# Design review: a minibinder for a ferritin/DPS domain-containing protein

The target is a ferritin/DPS domain-containing protein from Bacilli.

Target sequence: MEHTSHPHVSNEDNKKVQDIVNKVVATEAVYLFKLYHRHFYVKGSHFFTLHEKFEELYTHTTEVFDEVAERLLAIDGQPYSSMTEFIEHSALEDYPQSKKTADMDMVRDTISDIHAIVKLLVDAIELTSEVGDSVTEDLLIGYKTEYDKQIWMLNAFLGRAAE

Starting binder sequence: SEETREVREIAREIIRAAQFVIEYYARAPNADDPEVRENRAHLGRLVQFLEDAIEDGDSPENLLLLVRLISRAMKRLVEAAENQ

Folding the sequences together gives this model.
Amino acid sequence: MEHTSHPHVSNEDNKKVQDIVNKVVATEAVYLFKLYHRHFYVKGSHFFTLHEKFEELYTHTTEVFDEVAERLLAIDGQPYSSMTEFIEHSALEDYPQSKKTADMDMVRDTISDIHAIVKLLVDAIELTSEVGDSVTEDLLIGYKTEYDKQIWMLNAFLGRAAE
Amino acid sequence: SEETREVREIAREIIRAAQFVIEYYARAPNADDPEVRENRAHLGRLVQFLEDAIEDGDSPENLLLLVRLISRAMKRLVEAAENQ
């Protein structure tokens, strides 16, 4: 019997989608607070630009977090919702803990975090494509597209090629 | 680079193939079947993602991802339309 929220996706396949999408939920949650840390502690000659940029990034991340968690609910999943769950299941390994990190290092750290998120998104896109969950697939492609743009822009800020 | 040009050519070829498949099944007797319509719409969105990626100069890796997704979506549309 097919899954009630996905009549063309088996229950087994839907569980695989639920698991990887929930890892995205956890990863976005950890990333969100890493961005708040950078927003609060950035100092230097680029303060106004980066203080505002980190706010733009966590505002987008909040939207992604909410949307992907709601998609998980729509496919009968149970979004992680505690800090313990987020830390345990995130693809991002560490909180930024140093309040003395240089502004340019914060930007490099942000690029690194987005690369890890994109790697997870590629895995999730491939899985949703394989099982035929086109709605989840389309949503995840949209997130990857925006994150790719963010990587390009942050590298441009650092004076790097958008490669 | 040579790789980037080759991947762009592959991407343009898959777009042409996908557009043909979309048009073919838009005129099929079962074009209005919900599964056929949904698969056709999904393929159309993937084609749009790839067209935008080419225009934006995206990496060969991103173009190849979209090519793979389109290839699968074409197979699903054909299966949905032919197995109804």

All structures here, and all verdicts on whether a change helps, harms or preserves binding, come from computation rather than measurement.

## Trial 1: Binder position 68

Changing arginine 68 to aspartate makes the modelled interface deteriorate sharply against the reference, the best design so far, which here is the starting binder. Arg68, on the binder's third helix, forms a salt bridge with the target's Glu126, whereas the variant has no reliable predicted placement. Aspartate probably both removes the attraction and sets one negative charge against another. Arg68 stays.

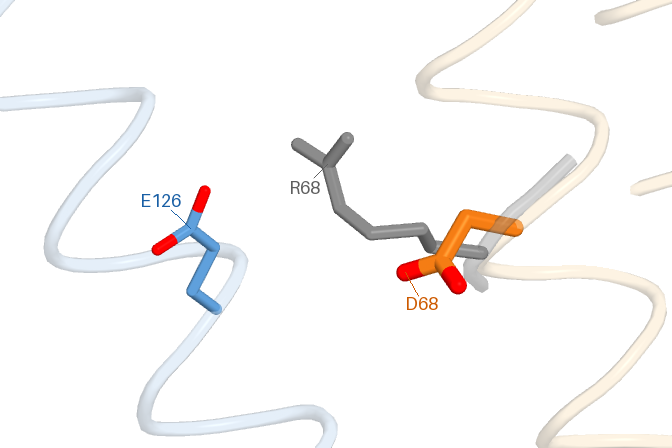
Arginine 68 to aspartate beside the target's Glu126, with the old side chain gray, the new one orange and target residues blue. Only one of the repeated predictions is pictured each time, with dashes for its possible hydrogen bonds; some don't hold up in repeat predictions, and the text doesn't count them.

## Trial 2: Binder positions 21 and 40

With valine 21 changed to leucine and arginine 40 to isoleucine, the modelled interface holds about level. These positions, on the binder's first and second helices, make no lasting contact with the target before or after. Elsewhere, the binder's Glu38 gains a hydrogen bond to the target's Ser134, without apparent benefit. Neither change is kept.

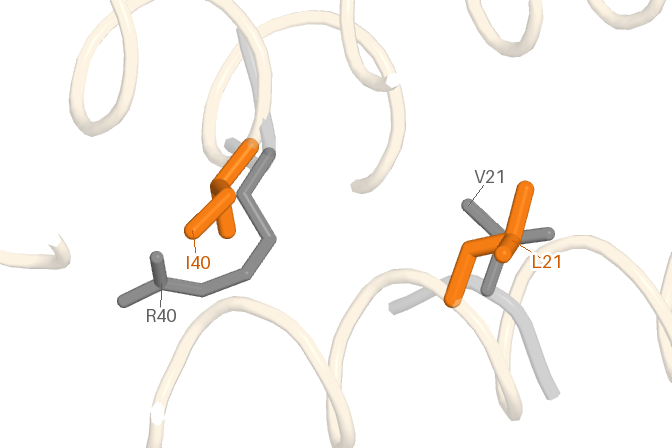
Valine 21 to leucine and arginine 40 to isoleucine, with no target residue near enough to draw.

## Trial 3: Binder position 49

The modelled interface improves when phenylalanine 49 is changed to leucine. On the second helix, Phe49 rests against the target's Ile141, which the smaller leucine only grazes. The binder's Arg45 also stops packing against the target's Asp138, though their salt bridge remains. These reduced contacts do not explain the gain; possibly a less bulky hydrophobic group lets the helices settle together more easily. The Leu49 design becomes the reference.

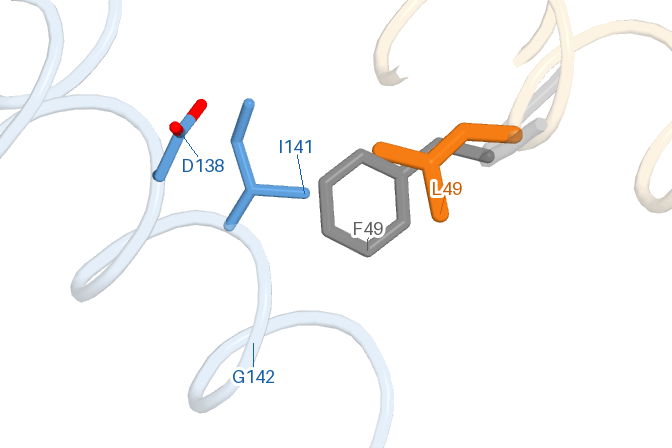
Phenylalanine 49 to leucine, with the target's Asp138, Ile141 and Gly142.

## Trial 4: Binder positions 65 and 69

This trial changes leucine 65 to methionine and leucine 69 to tyrosine, and the modelled interface deteriorates severely. The leucines sit a turn apart on the third helix, Leu65 against the target's Glu126 and Lys144, and Leu69 against its Ile125 and Ile141. The variant cannot be positioned with confidence. Longer or bulkier side chains may disrupt a close fit, but the loss cannot be assigned to either change alone. Both leucines stay.

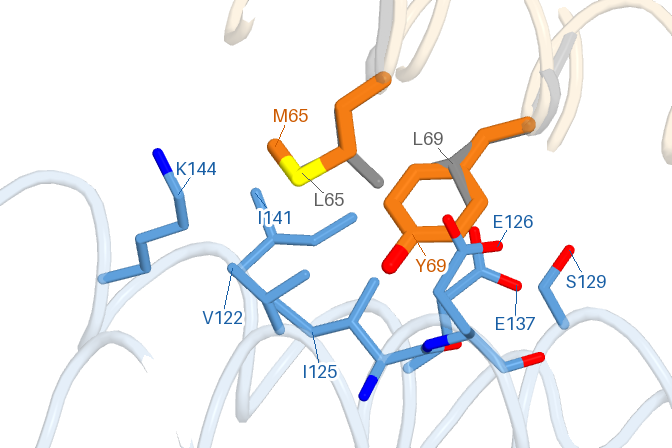
Leucine 65 to methionine and leucine 69 to tyrosine, overlaid on the reference pose near the target's Val122, Ile125, Glu126, Ile141 and Lys144.

## Trial 5: Binder position 68

When arginine 68 is changed to lysine, the modelled interface deteriorates. Lysine still pairs with the target's Glu126, but the binder's Arg72, one turn along, loses its salt bridges to the target's Glu126 and Glu130. Positive charge alone therefore seems insufficient. Arginine's longer reach and flat guanidinium group may hold the whole charged cluster in a better arrangement. The reference keeps Arg68.

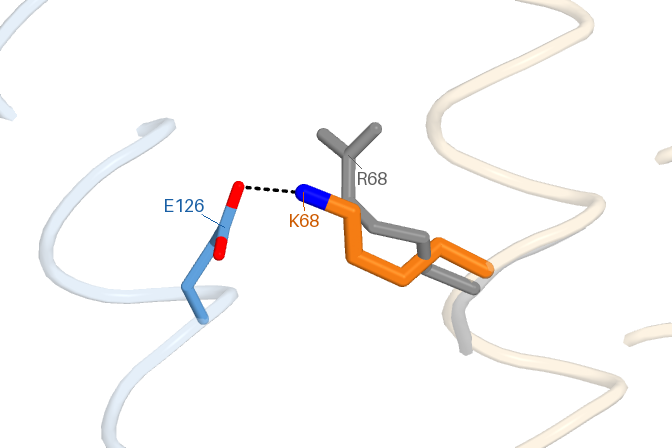
Arginine 68 to lysine, with the target's Glu126.

## Trial 6: Binder positions 42 and 65

Changing histidine 42 to glutamate together with leucine 65 to valine causes a large deterioration in the modelled interface. His42, on the second helix, lies against the target's Ser134 and hydrogen bonds to its Glu137, while Leu65 meets its Glu126 and Lys144. No dependable binding pose emerges for the variant. Glutamate could be repelled by Glu137, and valine is shorter and less suited to a helix than leucine, so either or both may be responsible. Both are discarded.

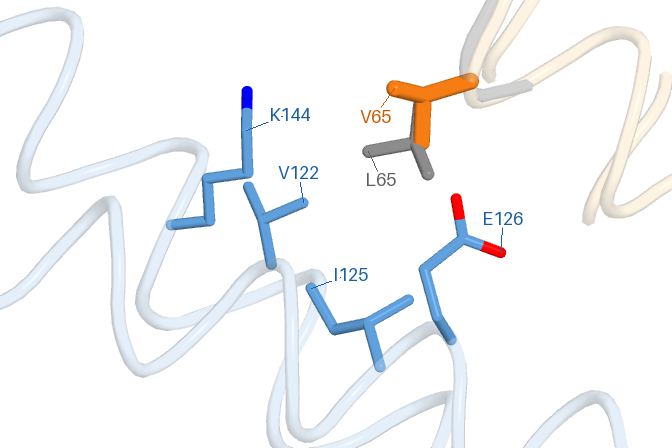
Leucine 65 to valine, overlaid on the reference pose with the target's Val122, Ile125, Glu126 and Lys144.

## Trial 7: Binder position 63

Changing leucine 63 to isoleucine leaves the modelled interface essentially unchanged. Although this position is on the third helix, neither side chain touches the target consistently, which probably explains why a swap between similar hydrophobic residues matters so little. Leu63 is retained.

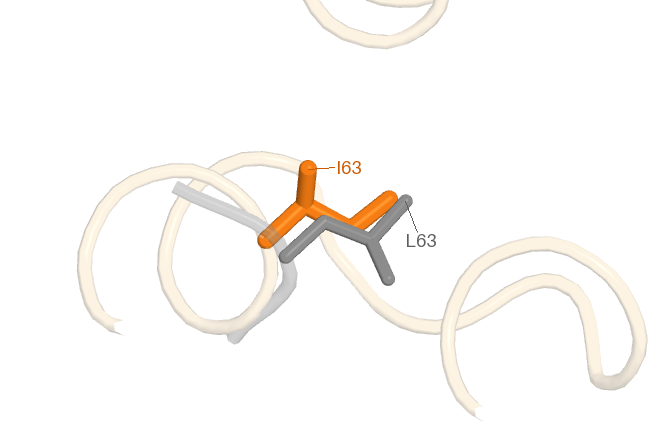
Leucine 63 to isoleucine, with no target residue within drawing range.

## Trial 8: Binder position 69

The modelled interface deteriorates sharply on changing leucine 69 to methionine. Leucine nestles against the target's Ile125 and Ile141; with methionine, the binder's placement becomes uncertain. Methionine is also hydrophobic and similar in size, so this patch appears to need leucine's compact, branched shape. That reading also fits trial 4, which put tyrosine here. Leu69 stays.

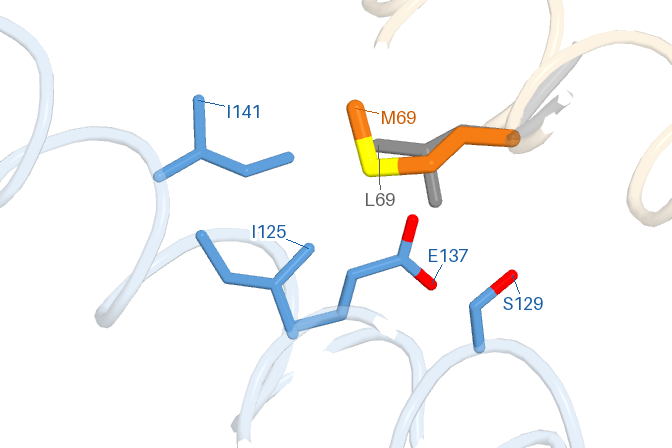
Leucine 69 to methionine, among the target's Ile125, Ser129, Glu137 and Ile141.

## Trial 9: Binder position 38

After glutamate 38 is changed to tryptophan, the modelled interface deteriorates greatly. Glu38, on the second helix, only brushes the target's Ser134, yet the variant has no convincing docked position. So light a contact does not account for the loss. Perhaps the large, rigid indole ring cannot fit at a polar edge that accommodates a flexible glutamate. The change is dropped.

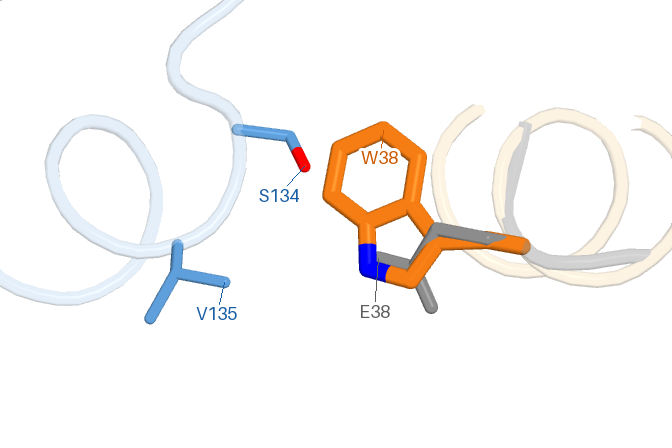
Glutamate 38 to tryptophan, overlaid on the reference pose with the target's Ser134 and Val135.

## Trial 10: Binder position 46

A large deterioration of the modelled interface follows the change of leucine 46 to glutamate. Leu46, also on the second helix, makes glancing contact with the target's Glu137 and Ile141, and the variant lacks a trustworthy pose. A carboxylate here would face both a like charge and a hydrophobic side chain, which is a plausible cause. The reference keeps Leu46.

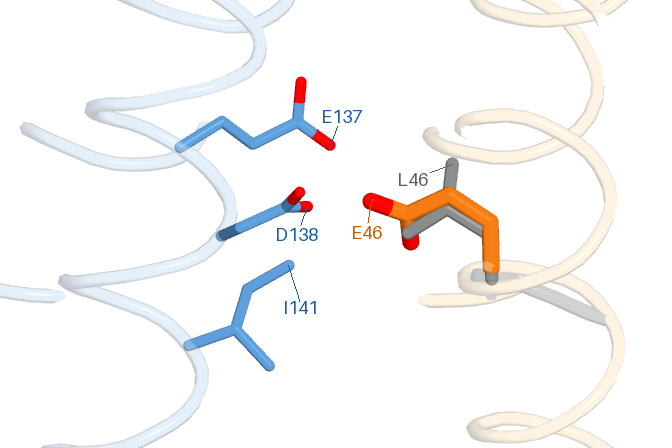
Leucine 46 to glutamate, overlaid on the reference pose with the target's Glu137, Asp138 and Ile141.

## Trial 11: Binder positions 68 and 69

Here arginine 68 is changed to methionine and leucine 69 to phenylalanine, and the modelled interface deteriorates severely. The prediction no longer settles on a way to bind. Methionine cannot reproduce the salt bridge to the target's Glu126, and an aromatic ring may fit poorly against its Ile125 and Ile141. Both positions have proved sensitive on their own, but their shares in this loss cannot be separated. Neither change is carried forward.

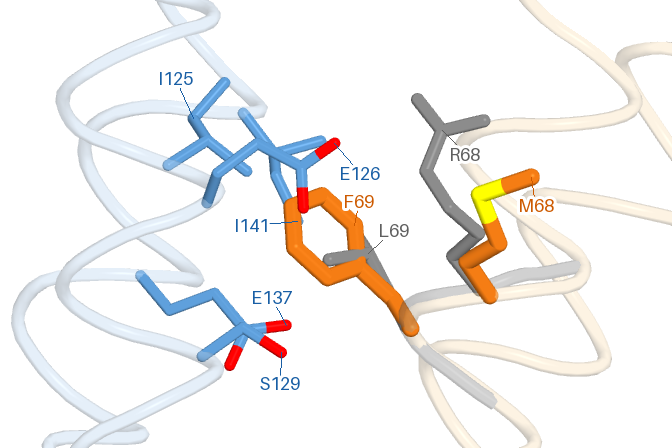
Arginine 68 to methionine and leucine 69 to phenylalanine, overlaid on the reference pose near the target's Ile125, Glu126 and Ile141.

## Trial 12: Binder positions 4 and 20

With threonine 4 changed to methionine and phenylalanine 20 to aspartate, the modelled interface improves. Both positions are on the first helix and have no persistent contact with the target in either design, so contacts offer no explanation. An indirect effect through the binder's own fold or surface is possible, and neither change can be credited alone. Both join Leu49 in the new reference.

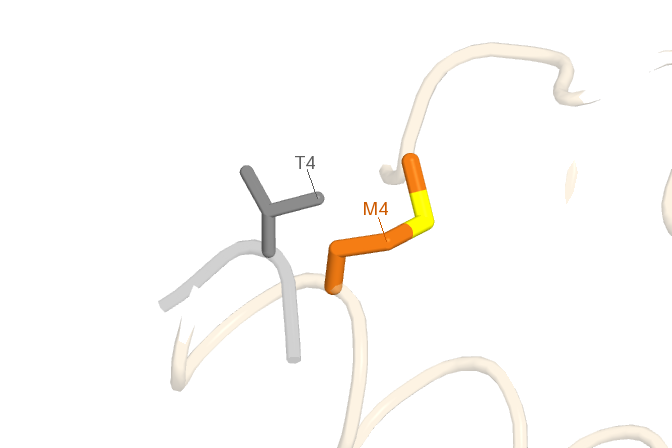
Threonine 4 to methionine, with no target residue close enough to show.

## Trial 13: Binder positions 39 and 62

Changing asparagine 39 to aspartate and asparagine 62 to aspartate makes the modelled interface deteriorate greatly. Asn39, on the second helix, has no regular target partner, but Asn62, on the third, hydrogen bonds to the target's Lys144 and Asp148. The variant's position is unresolved. An amide can both accept from lysine and donate to aspartate, whereas a carboxylate would repel Asp148. This makes position 62 the likelier cause, though it is not tested alone. Both asparagines stay.

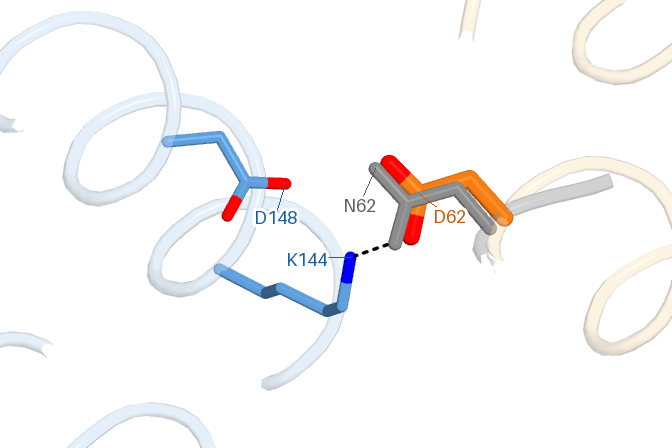
Asparagine 62 to aspartate, with the target's Lys144 and Asp148.

## Trial 14: Binder position 65

The modelled interface deteriorates sharply when leucine 65 is changed to tyrosine. In the current reference, Leu65 fits against the target's Val122, Glu126 and Lys144; with tyrosine, no credible complex is predicted. The ring is probably too large for this space. Methionine and valine here also accompanied large losses, though alongside other changes, which is consistent with a site suited to leucine's size and shape. Leu65 remains.

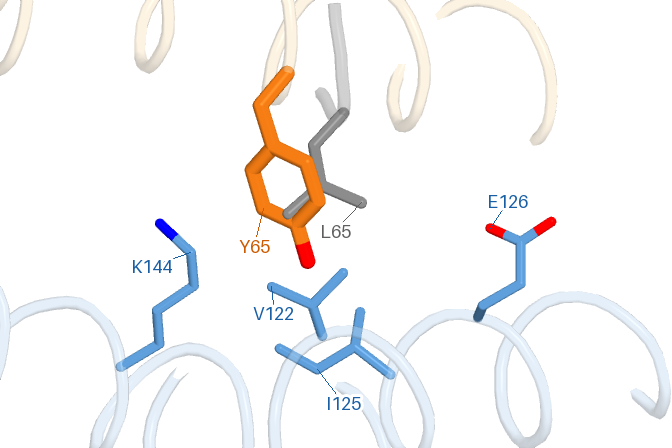
Leucine 65 to tyrosine, among the target's Val122, Ile125, Glu126 and Lys144.

## Trial 15: Binder position 66

On changing leucine 66 to tyrosine, the modelled interface improves. Leu66, on the third helix, makes no sustained contact with the target, while the longer tyrosine just reaches its Lys144. The binder's Leu49 also now packs against the target's Ile141. The gain may come as much from this tighter fit as from the ring's own light contact. Tyr66 enters the reference.

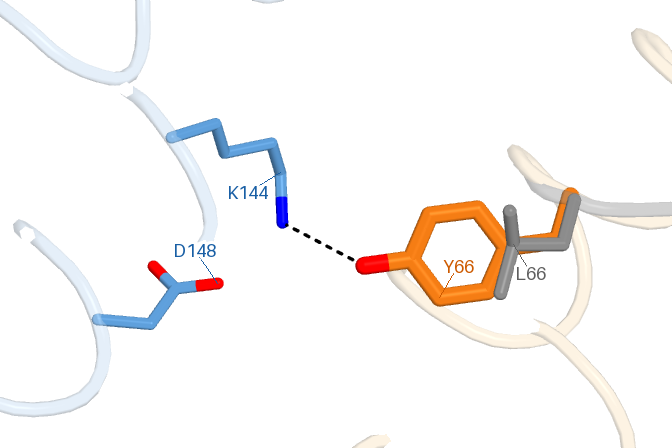
Leucine 66 to tyrosine, with the target's Lys144 and Asp148.

## Trial 16: Binder position 37

Changing arginine 37 to lysine leaves the modelled interface much as it was. Neither residue at this second-helix position engages the target steadily, and the charge is preserved. The same swap was costly at position 68, which suggests that arginine's geometry matters where it has a partner. Arg37 is kept.

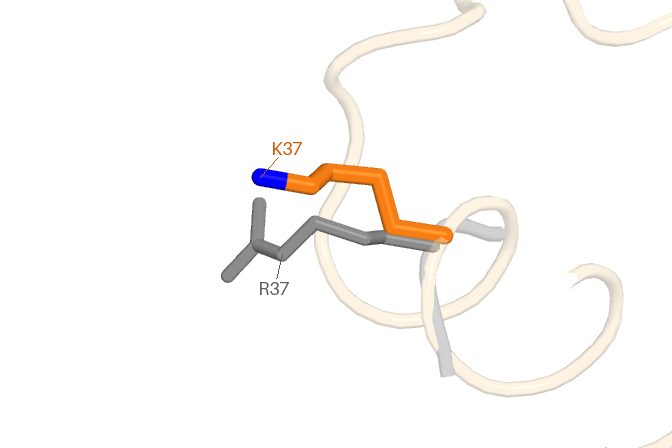
Arginine 37 to lysine, with no target residue near enough to appear.

## The resulting design

The best design carries threonine 4 to methionine, phenylalanine 20 to aspartate, phenylalanine 49 to leucine and leucine 66 to tyrosine. Its modelled interface is confidently predicted and greatly improved over the start.

Final binder sequence: SEEMREVREIAREIIRAAQDVIEYYARAPNADDPEVRENRAHLGRLVQLLEDAIEDGDSPENLLLYVRLISRAMKRLVEAAENQ

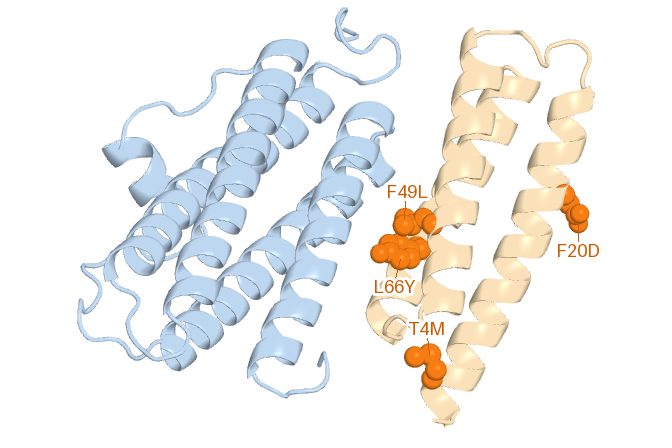
The whole final complex, with the target pale blue, the binder pale orange and the side chains that differ from the start as orange spheres.

## What this target wants from a binder

The predictions favor leucines at the centre of the interface: binder Leu69 against the target's Ile125 and Ile141, Leu65 against its Val122, Glu126 and Lys144, and Leu49 against its Ile141. Tyrosine is favored at binder position 66, where it only skims the target's Lys144.

Around this centre, they favor polar groups matched to a largely acidic surface. Binder Arg68 pairs with the target's Glu126, and binder Asn62 hydrogen bonds to its Lys144 and Asp148. Binder His42 meets the target's Ser134 and Glu137. The remaining contacts come from positions never varied: Arg45 with the target's Asp138, Arg72 with its Glu126, Ser129 and Glu130, Arg76 with its Gly132 and the backbone of Ser129 and Glu130, and Glu35 with its His8.

The predictions disfavor acids at binder positions 46 and 68, and probably at 42 and 62, which were changed only in pairs. They also disfavor large rings at 38 and 65, and even conservative substitutes for Arg68 and Leu69. Changes away from the target are mostly neutral, although Met4 and Asp20 are favored together for reasons the contacts do not reveal.